# Reshaping a nanobody against a BON domain-containing protein from Marivivens

The surface covered by this nanobody lay on a BON domain-containing protein from Marivivens. It combined strands with exposed serines and a phenylalanine, neighbouring loops, and a helical face where charged and hydrophobic side chains sat together.

The target sequence, possibly one domain of the protein: MAQRAWKMMRDGDALVYGRRFPARFDVSAQSSFPMLRRGRLAMQIRQDLWRELQSLRGFSPAIEVRTMDGGVIVRAGGSVDGRFPKSSTADRIQQLLDDPKKRVRWINNARLTEQTET

The starting nanobody (VHH): QVQLQESGGGLVQAGGSLRLSCAASGHTDVLNYMGWFRQAPGKEREFVGAIGWFLRSTSYADSVKDRFTISRDNAKNTVYLEMNNLKPEDTAVYYCAATWSFRPLGPSASDYVYWGQGTQVTVSS

Structure prediction before any mutation:
Amino acid sequence: MAQRAWKMMRDGDALVYGRRFPARFDVSAQSSFPMLRRGRLAMQIRQDLWRELQSLRGFSPAIEVRTMDGGVIVRAGGSVDGRFPKSSTADRIQQLLDDPKKRVRWINNARLTEQTET
Amino acid sequence: QVQLQESGGGLVQAGGSLRLSCAASGHTDVLNYMGWFRQAPGKEREFVGAIGWFLRSTSYADSVKDRFTISRDNAKNTVYLEMNNLKPEDTAVYYCAATWSFRPLGPSASDYVYWGQGTQVTVSS
Repeated sequence: MAQRAWKMMRDGDALVYGRRFPARFDVSAQSSFPMLRRGRLAMQIRQDLWRELQSLRGFSPAIEVRTMDGGVIVRAGGSVDGRFPKSSTADRIQQLLDDPKKRVRWINNARLTEQTET
Repeated sequence: QVQLQESGGGLVQAGGSLRLSCAASGHTDVLNYMGWFRQAPGKEREFVGAIGWFLRSTSYADSVKDRFTISRDNAKNTVYLEMNNLKPEDTAVYYCAATWSFRPLGPSASDYVYWGQGTQVTVSS
């Protein structure tokens, strides 16, 4: 039975956002980002990932955001029940992560700031 | 859009050192890697080295890896190429390049999207 609640789970230096745990990455791609609010970044990317892959049956998105010196590395992807085109799906995820307009939006929405929350 | 501007080129004697700078401006947060390429007269543009824009990963061409160091200053949006023990064969126009693609931390110029205008380095014997 599919899990209904989205969870943020800590795994060492990583934050993992998903519904199925432990998170399984049958397909994924990676990218790097500045130091950002990791939960916010994961939620932003997950929305666009789901939209990109909404026709992929049995797909359960997962976003891993690992802290590194100087920034974060994101692994975006998830589990897929059944057979699917792995190589082309990974390319679609990579193209999503490499989209400069989306990267600007994700970064702006997840930027570290303490001045105002309203 | 990202703009790149190199500086620090010049004339140096063999065995000497230079430090090149590449200042980045515009939407630099989209970048994953910056790299240095060089082109000698009559030759193809050749990879020198690359560095992650946010991460500390580096890669160097074999011909320079013990003599050249790439570093970055995030506060200035600037990447540096420190060249030591320069040889006459290092004479070239040096180009700064940048990409938003994560996969390539390697030698192919076609993976880089943004390019500077270049700065001349001349090493006299």

Every structure and outcome here was computed, and none was confirmed by experiment. Residues are numbered sequentially along each chain, without an antibody numbering scheme.

At the start, the binder's CDR1 met both the helical face and a strand: D29 formed a salt bridge with target R111, V30 lay against target R103 and V104, and N32 hydrogen-bonded to target S31 and S32. CDR2 covered the area around target F33, M68 and D69, while CDR3 reached from target Q30 to D98. Each variant was built on the baseline, the best design so far, and compared with it.

## 1. F102L

Swapping F to L at position 102, in CDR3, was expected to reduce affinity sharply. The phenylalanine had rested on target Q30, S31 and S32, and with leucine the binder could not be placed reliably. A flat ring probably covered this stretch of strand better than a smaller, branched side chain could.

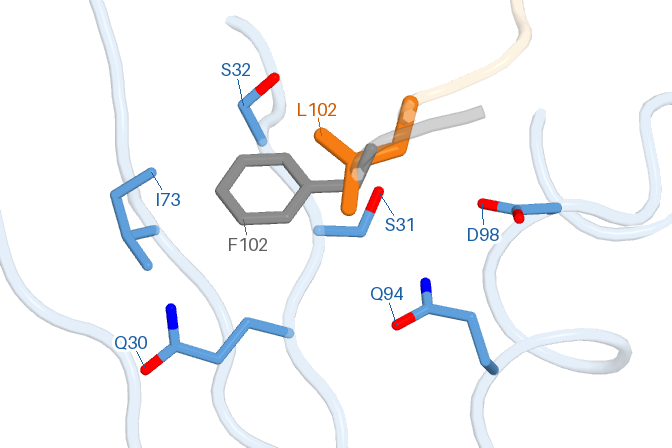
The F102L swap, with the old side chain in gray, the new one in orange, and target Q30, S31, S32, I73, Q94 and D98 in blue. Here and below, any dashes link polar atoms that lie close in one sampled model; some don't hold up in repeat predictions, and the text doesn't count them.

## 2. F102W and R103T

The variant combining F to W at position 102 with R to T at position 103 scored below the baseline. Its binding pose was uncertain. Tryptophan may have been too bulky for the phenylalanine's place on the strand, and threonine could not reproduce the salt bridge from binder R103 to target D91. Either swap could have been responsible.

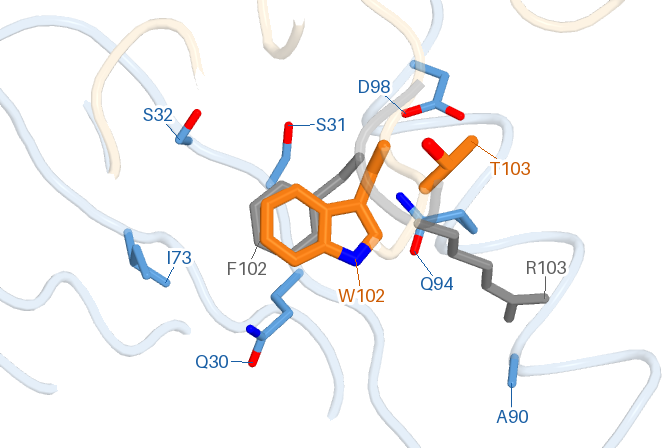
F102W and R103T beside target Q30, S31, S32, Q94 and D98.

## 3. L31E

A change from L to E at position 31, in CDR1, was predicted to be strongly deleterious. The leucine had only grazed target R103, yet the variant had no dependable pose. So slight a contact did not explain the loss, though the new negative charge might have disturbed the loop itself.

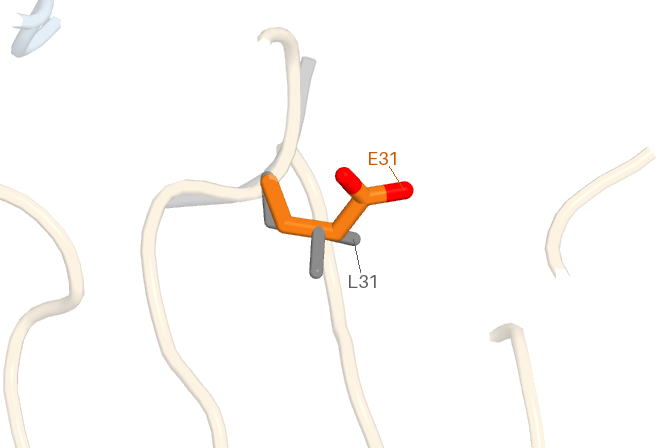
L31E, with no target residue near enough to be drawn.

## 4. F54Y

Going from F to Y at position 54, in CDR2, was expected to enhance affinity. Both rings packed against target F33 and P34, natural partners for an aromatic side chain. The added hydroxyl may have suited the partly polar surroundings, but the unchanged contacts left the reason open. Y54 was carried forward into the new baseline.

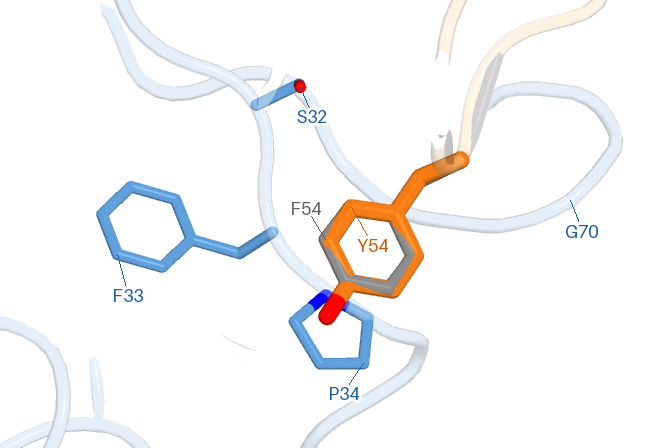
F54Y next to target S32, F33, P34 and G70.

## 5. S101D

With S to D at position 101, in CDR3, the design scored far below the baseline. Serine had sat just within reach of target D98, and aspartate put a second negative charge beside it, making repulsion the likely cause. Binder W100 also lost a hydrogen bond to the backbone of target D98, and binder V30 came away from target V104. A new contact between binder L55 and target G71 did not compensate.

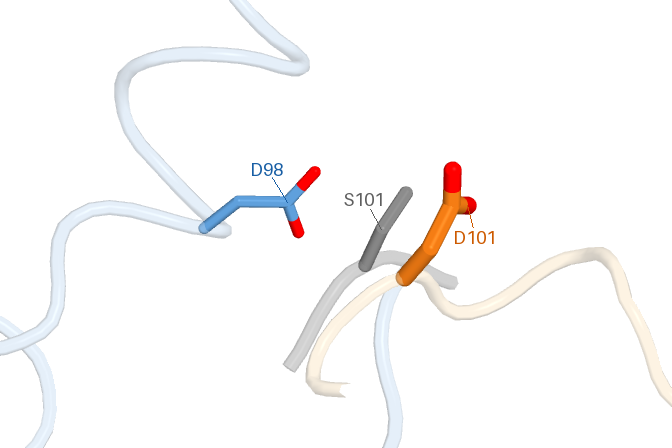
S101D alongside target D98.

## 6. Y54T and R103K

Together, Y to T at position 54 and R to K at position 103 were predicted to be deleterious. Threonine kept contact with target F33 and reached G71, but gave up P34. Binder R103 only brushed target Q94 in this baseline, and lysine found no lasting partner. Losing the ring was a plausible cause, although the two swaps were not separated.

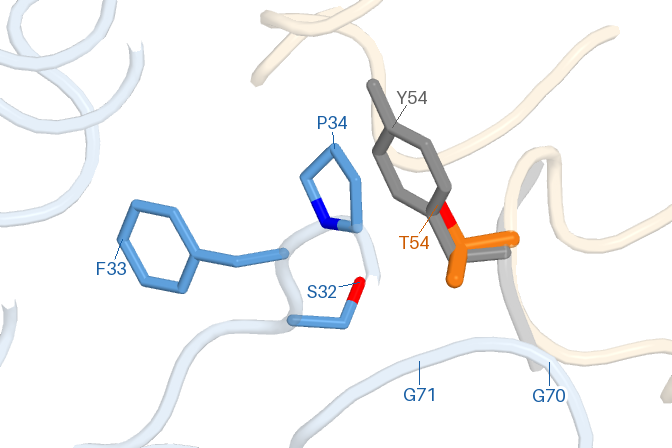
Y54T among target S32, F33, P34, G70 and G71.

## 7. Y54K and R56N

Two CDR2 swaps, Y to K at position 54 and R to N at position 56, were expected to reduce affinity greatly. No trustworthy pose emerged. The pair removed both the aromatic ring on target F33 and P34 and the positive side chain paired with target D69, which may have left the loop with too little to hold it.

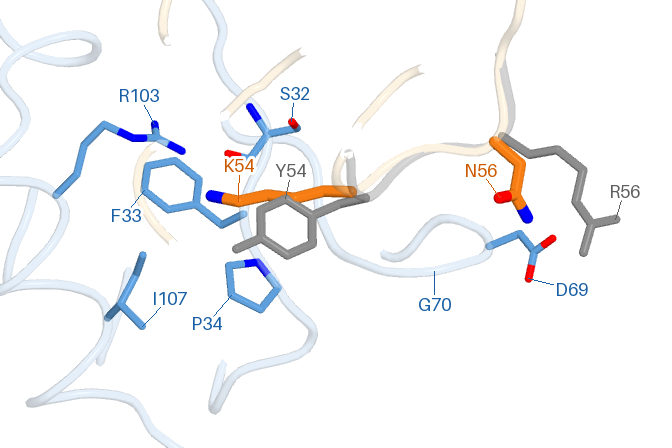
Y54K and R56N laid onto the earlier design's pose, near target F33, P34, D69 and G70.

## 8. L31I and Y54L

Pairing L to I at position 31 with Y to L at position 54 gave a variant that scored well below the baseline. Both new side chains were hydrophobic, yet the binder's placement became unreliable. Target F33 and P34 may have needed a ring in particular, though an effect of the β-branched isoleucine on CDR1 could not be excluded.

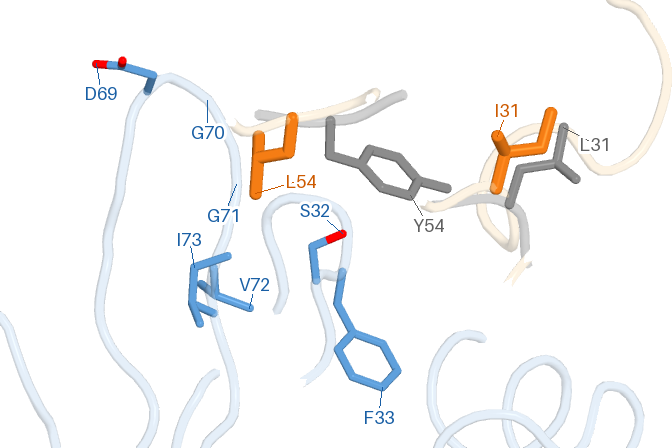
Y54L and L31I with target S32, F33 and the stretch from D69 to I73.

## 9. R56W and L105N

The combination of R to W at position 56 and L to N at position 105 was predicted to be highly beneficial. Tryptophan traded the salt bridge with target D69 for packing against D69 and G70. Glycine leaves a loop's backbone exposed, which may have offered the broad ring a surface to lie on.

Position 105 had no persistent target contact before or after, while binder R103 gained a salt bridge with target D98. The tryptophan made the more visible change, but N105 could have acted through the shape of CDR3. Both swaps entered the baseline.

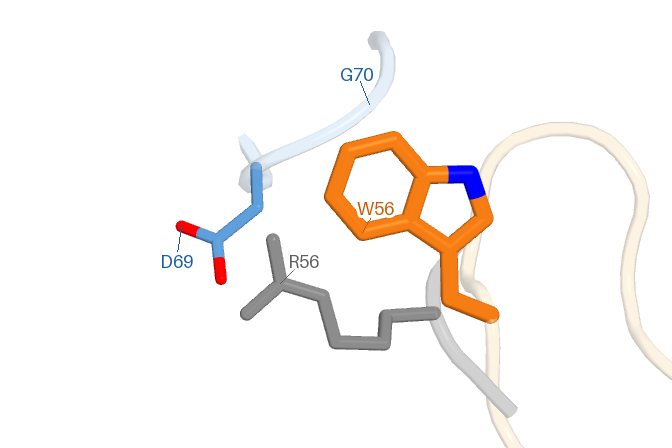
R56W at target D69 and G70.

## 10. D29Y and S101N

Changing D to Y at position 29 and S to N at position 101 was expected to reduce affinity. Tyrosine lay against target V104 and I107, but the salt bridge to target R111 was gone. Asparagine made fuller contact with target D98 than serine had, and binder W56 lost touch with target G70. The added packing may have been worth less than the lost charge pair.

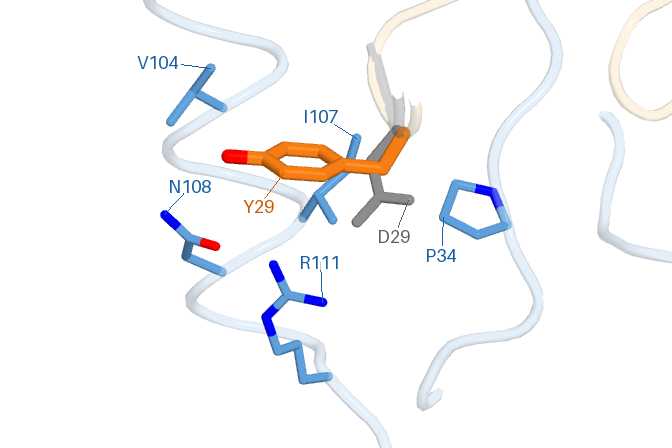
D29Y with target P34, V104, I107, N108 and R111.

## 11. Y54S and F102L

A variant carrying Y to S at position 54 and F to L at position 102 scored far below the baseline. It could not be positioned with confidence. In the baseline, Y54 had covered target S32, F33, P34 and G70, while F102 had met target Q30, S31 and I73. Both rings were now gone, and the result agreed with the earlier loss from F102L alone.

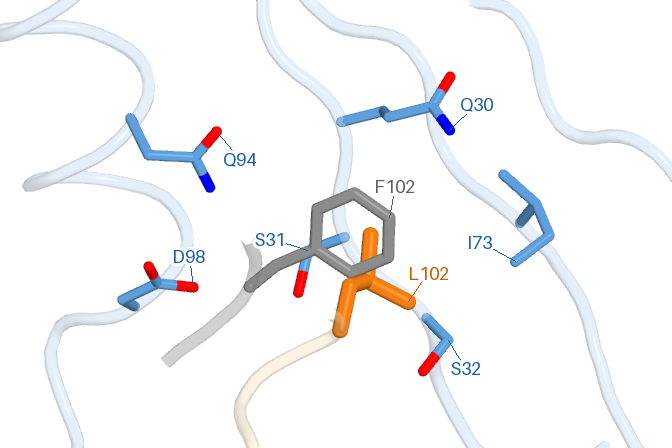
F102L near target Q30, S31, S32, I73, Q94 and D98.

## 12. V30I and W100P

Swapping V to I at position 30 along with W to P at position 100 was expected to enhance affinity. Isoleucine kept the valine's packing on target R103 and V104 and its backbone hydrogen bond to that arginine, and it also reached target P100. The binder's new proline touched target P100 too, but gave up the tryptophan's contacts with target D98.

Elsewhere, binder H27 gained contact with target V104, and binder L55 left target S32. A closer hydrophobic fit on the helix or a stiffer CDR3 could have accounted for the gain. The baseline took on both swaps.

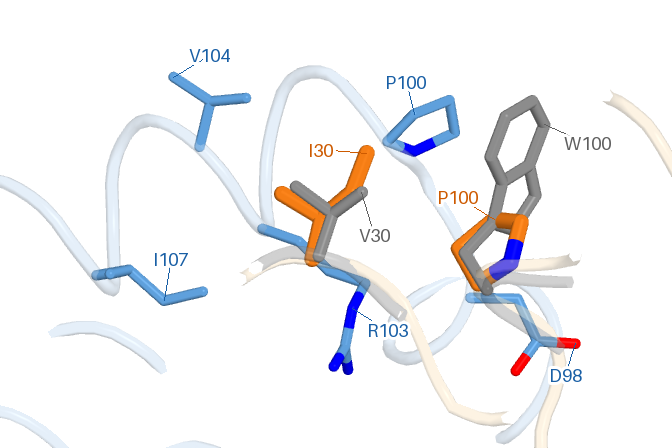
V30I and W100P against target D98, P100, R103, V104 and I107.

## 13. Y54K and P100F

The swaps Y to K at position 54 and P to F at position 100 were predicted to be severely deleterious. Of the tyrosine's partners, target S32, F33 and P34, lysine retained only P34. Binder N32 also lost its hydrogen bond to the backbone of target S32. Phenylalanine met target D98 and P100, and binder L55 and F102 picked up target S32, but these additions apparently could not replace what was lost.

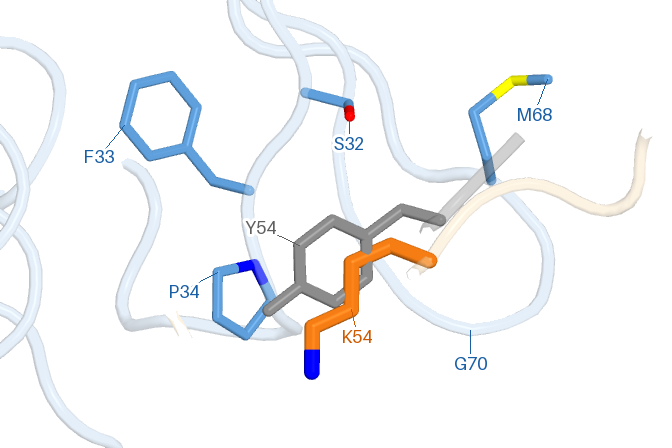
Y54K beside target S32, F33, P34, M68 and G70.

## 14. Y54W and S101N

With Y to W at position 54 and S to N at position 101, the variant scored about level with the baseline. Tryptophan covered target S32, F33 and P34 as tyrosine had, consistent with a site that accepted different aromatic rings. Asparagine exchanged the serine's hydrogen bond to target D98 for packing, and the contact between binder P100 and target P100 disappeared. Neither swap was kept.

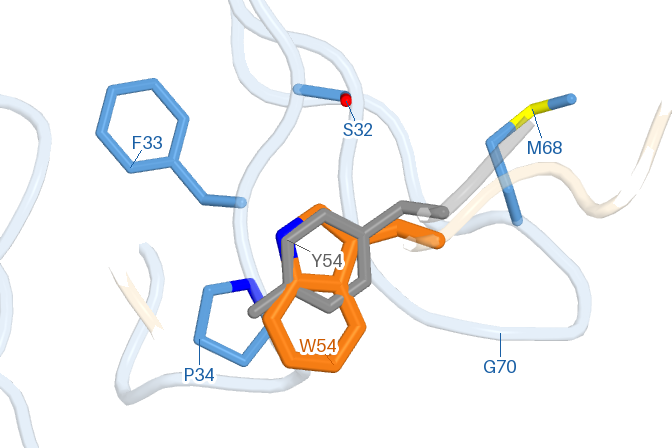
Y54W facing target S32, F33, P34, M68 and G70.

## 15. L31R and Y114S

Introducing L to R at position 31 and Y to S at position 114 was predicted to be neutral. Arginine skimmed target R103 just as leucine had, and serine lost only a glancing contact with target P100. Position 31 therefore did not seem to require a hydrophobic residue, and the earlier loss may have been particular to glutamate. The baseline stayed unchanged.

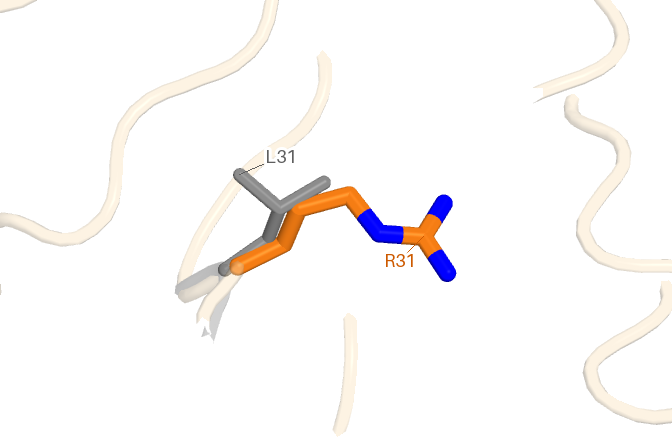
L31R, with no target residue close enough to appear.

## 16. L31I and N32F

Adjacent swaps of L to I at position 31 and N to F at position 32 were expected to reduce affinity substantially. The model found no convincing pose. Asparagine had hydrogen-bonded to target S31 and S32, including the backbone of S32, and a phenylalanine side chain cannot make such bonds. That was a likely explanation, although I31 appeared only in variants that fared badly and could have contributed.

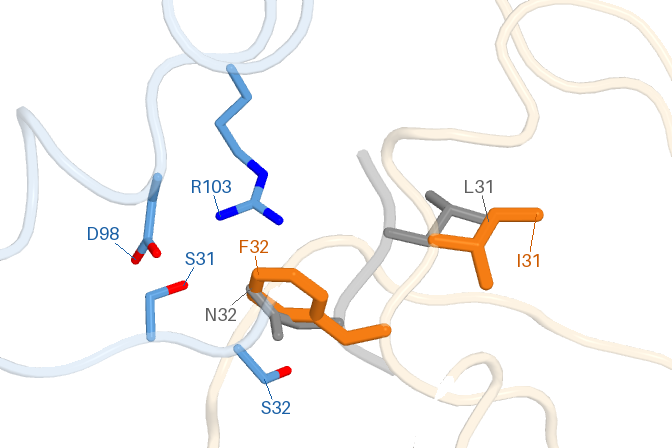
N32F and L31I with target S31, S32, D98 and R103.

## 17. I30D and S101Y

The design with I to D at position 30 and S to Y at position 101 scored far below the baseline. Its pose was unresolved. Aspartate brought a charge to where isoleucine had packed against target P100, R103 and V104, and a bulky ring replaced the small serine bonded to target D98. Either mismatch might have been enough.

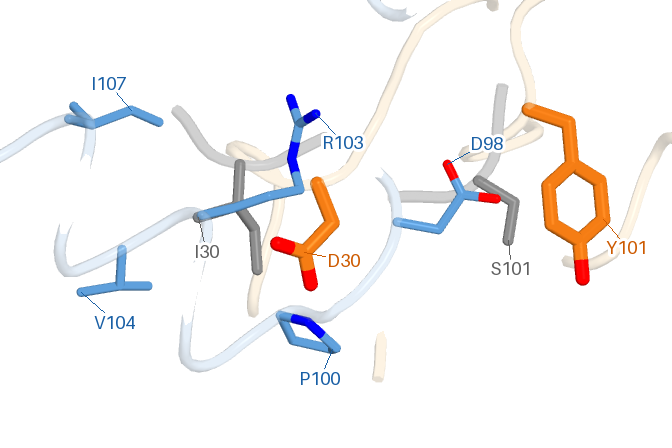
I30D and S101Y by target D98, P100, R103, V104 and I107.

## The resulting design

The best design was variant 12, which carried V30I, F54Y, R56W, W100P and L105N. It scored far above the starting nanobody, and its interface was predicted with confidence.

Its sequence: QVQLQESGGGLVQAGGSLRLSCAASGHTDILNYMGWFRQAPGKEREFVGAIGWYLWSTSYADSVKDRFTISRDNAKNTVYLEMNNLKPEDTAVYYCAATPSFRPNGPSASDYVYWGQGTQVTVSS

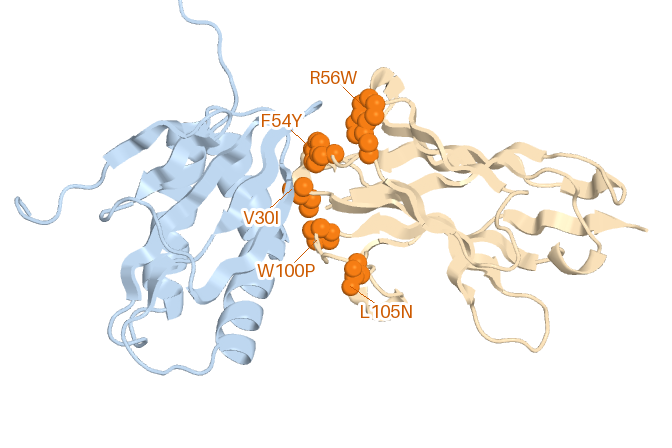
The whole final complex, with the target in pale blue, the binder in pale orange, and side chains that differ from the start as orange spheres.

## What this target wanted from a binder

The predictions favored aromatic side chains over the target's strands and adjoining loops. At binder position 54, on target F33 and P34, tyrosine scored above phenylalanine and tryptophan appeared tolerated. Position 102 did best with phenylalanine against target Q30 and S31. Tryptophan at 56, beside target D69, belonged to the largest gain, together with asparagine at 105.

On the helical face, the predictions favored the hydrophobic pairing of isoleucine at binder position 30 and proline at 100. The best design also held well-matched polar contacts: binder D29 with target R111, binder N32 with target S31 and S32, and binder S101 and R103 with target D98.

The clearest things to avoid, each predicted to be deleterious alone, were leucine at binder position 102, glutamate at 31, and aspartate at 101 next to target D98. Paired swaps gave less direct warnings against a non-aromatic residue at 54, an acidic one at 30, and a ring in place of D29, N32 or S101.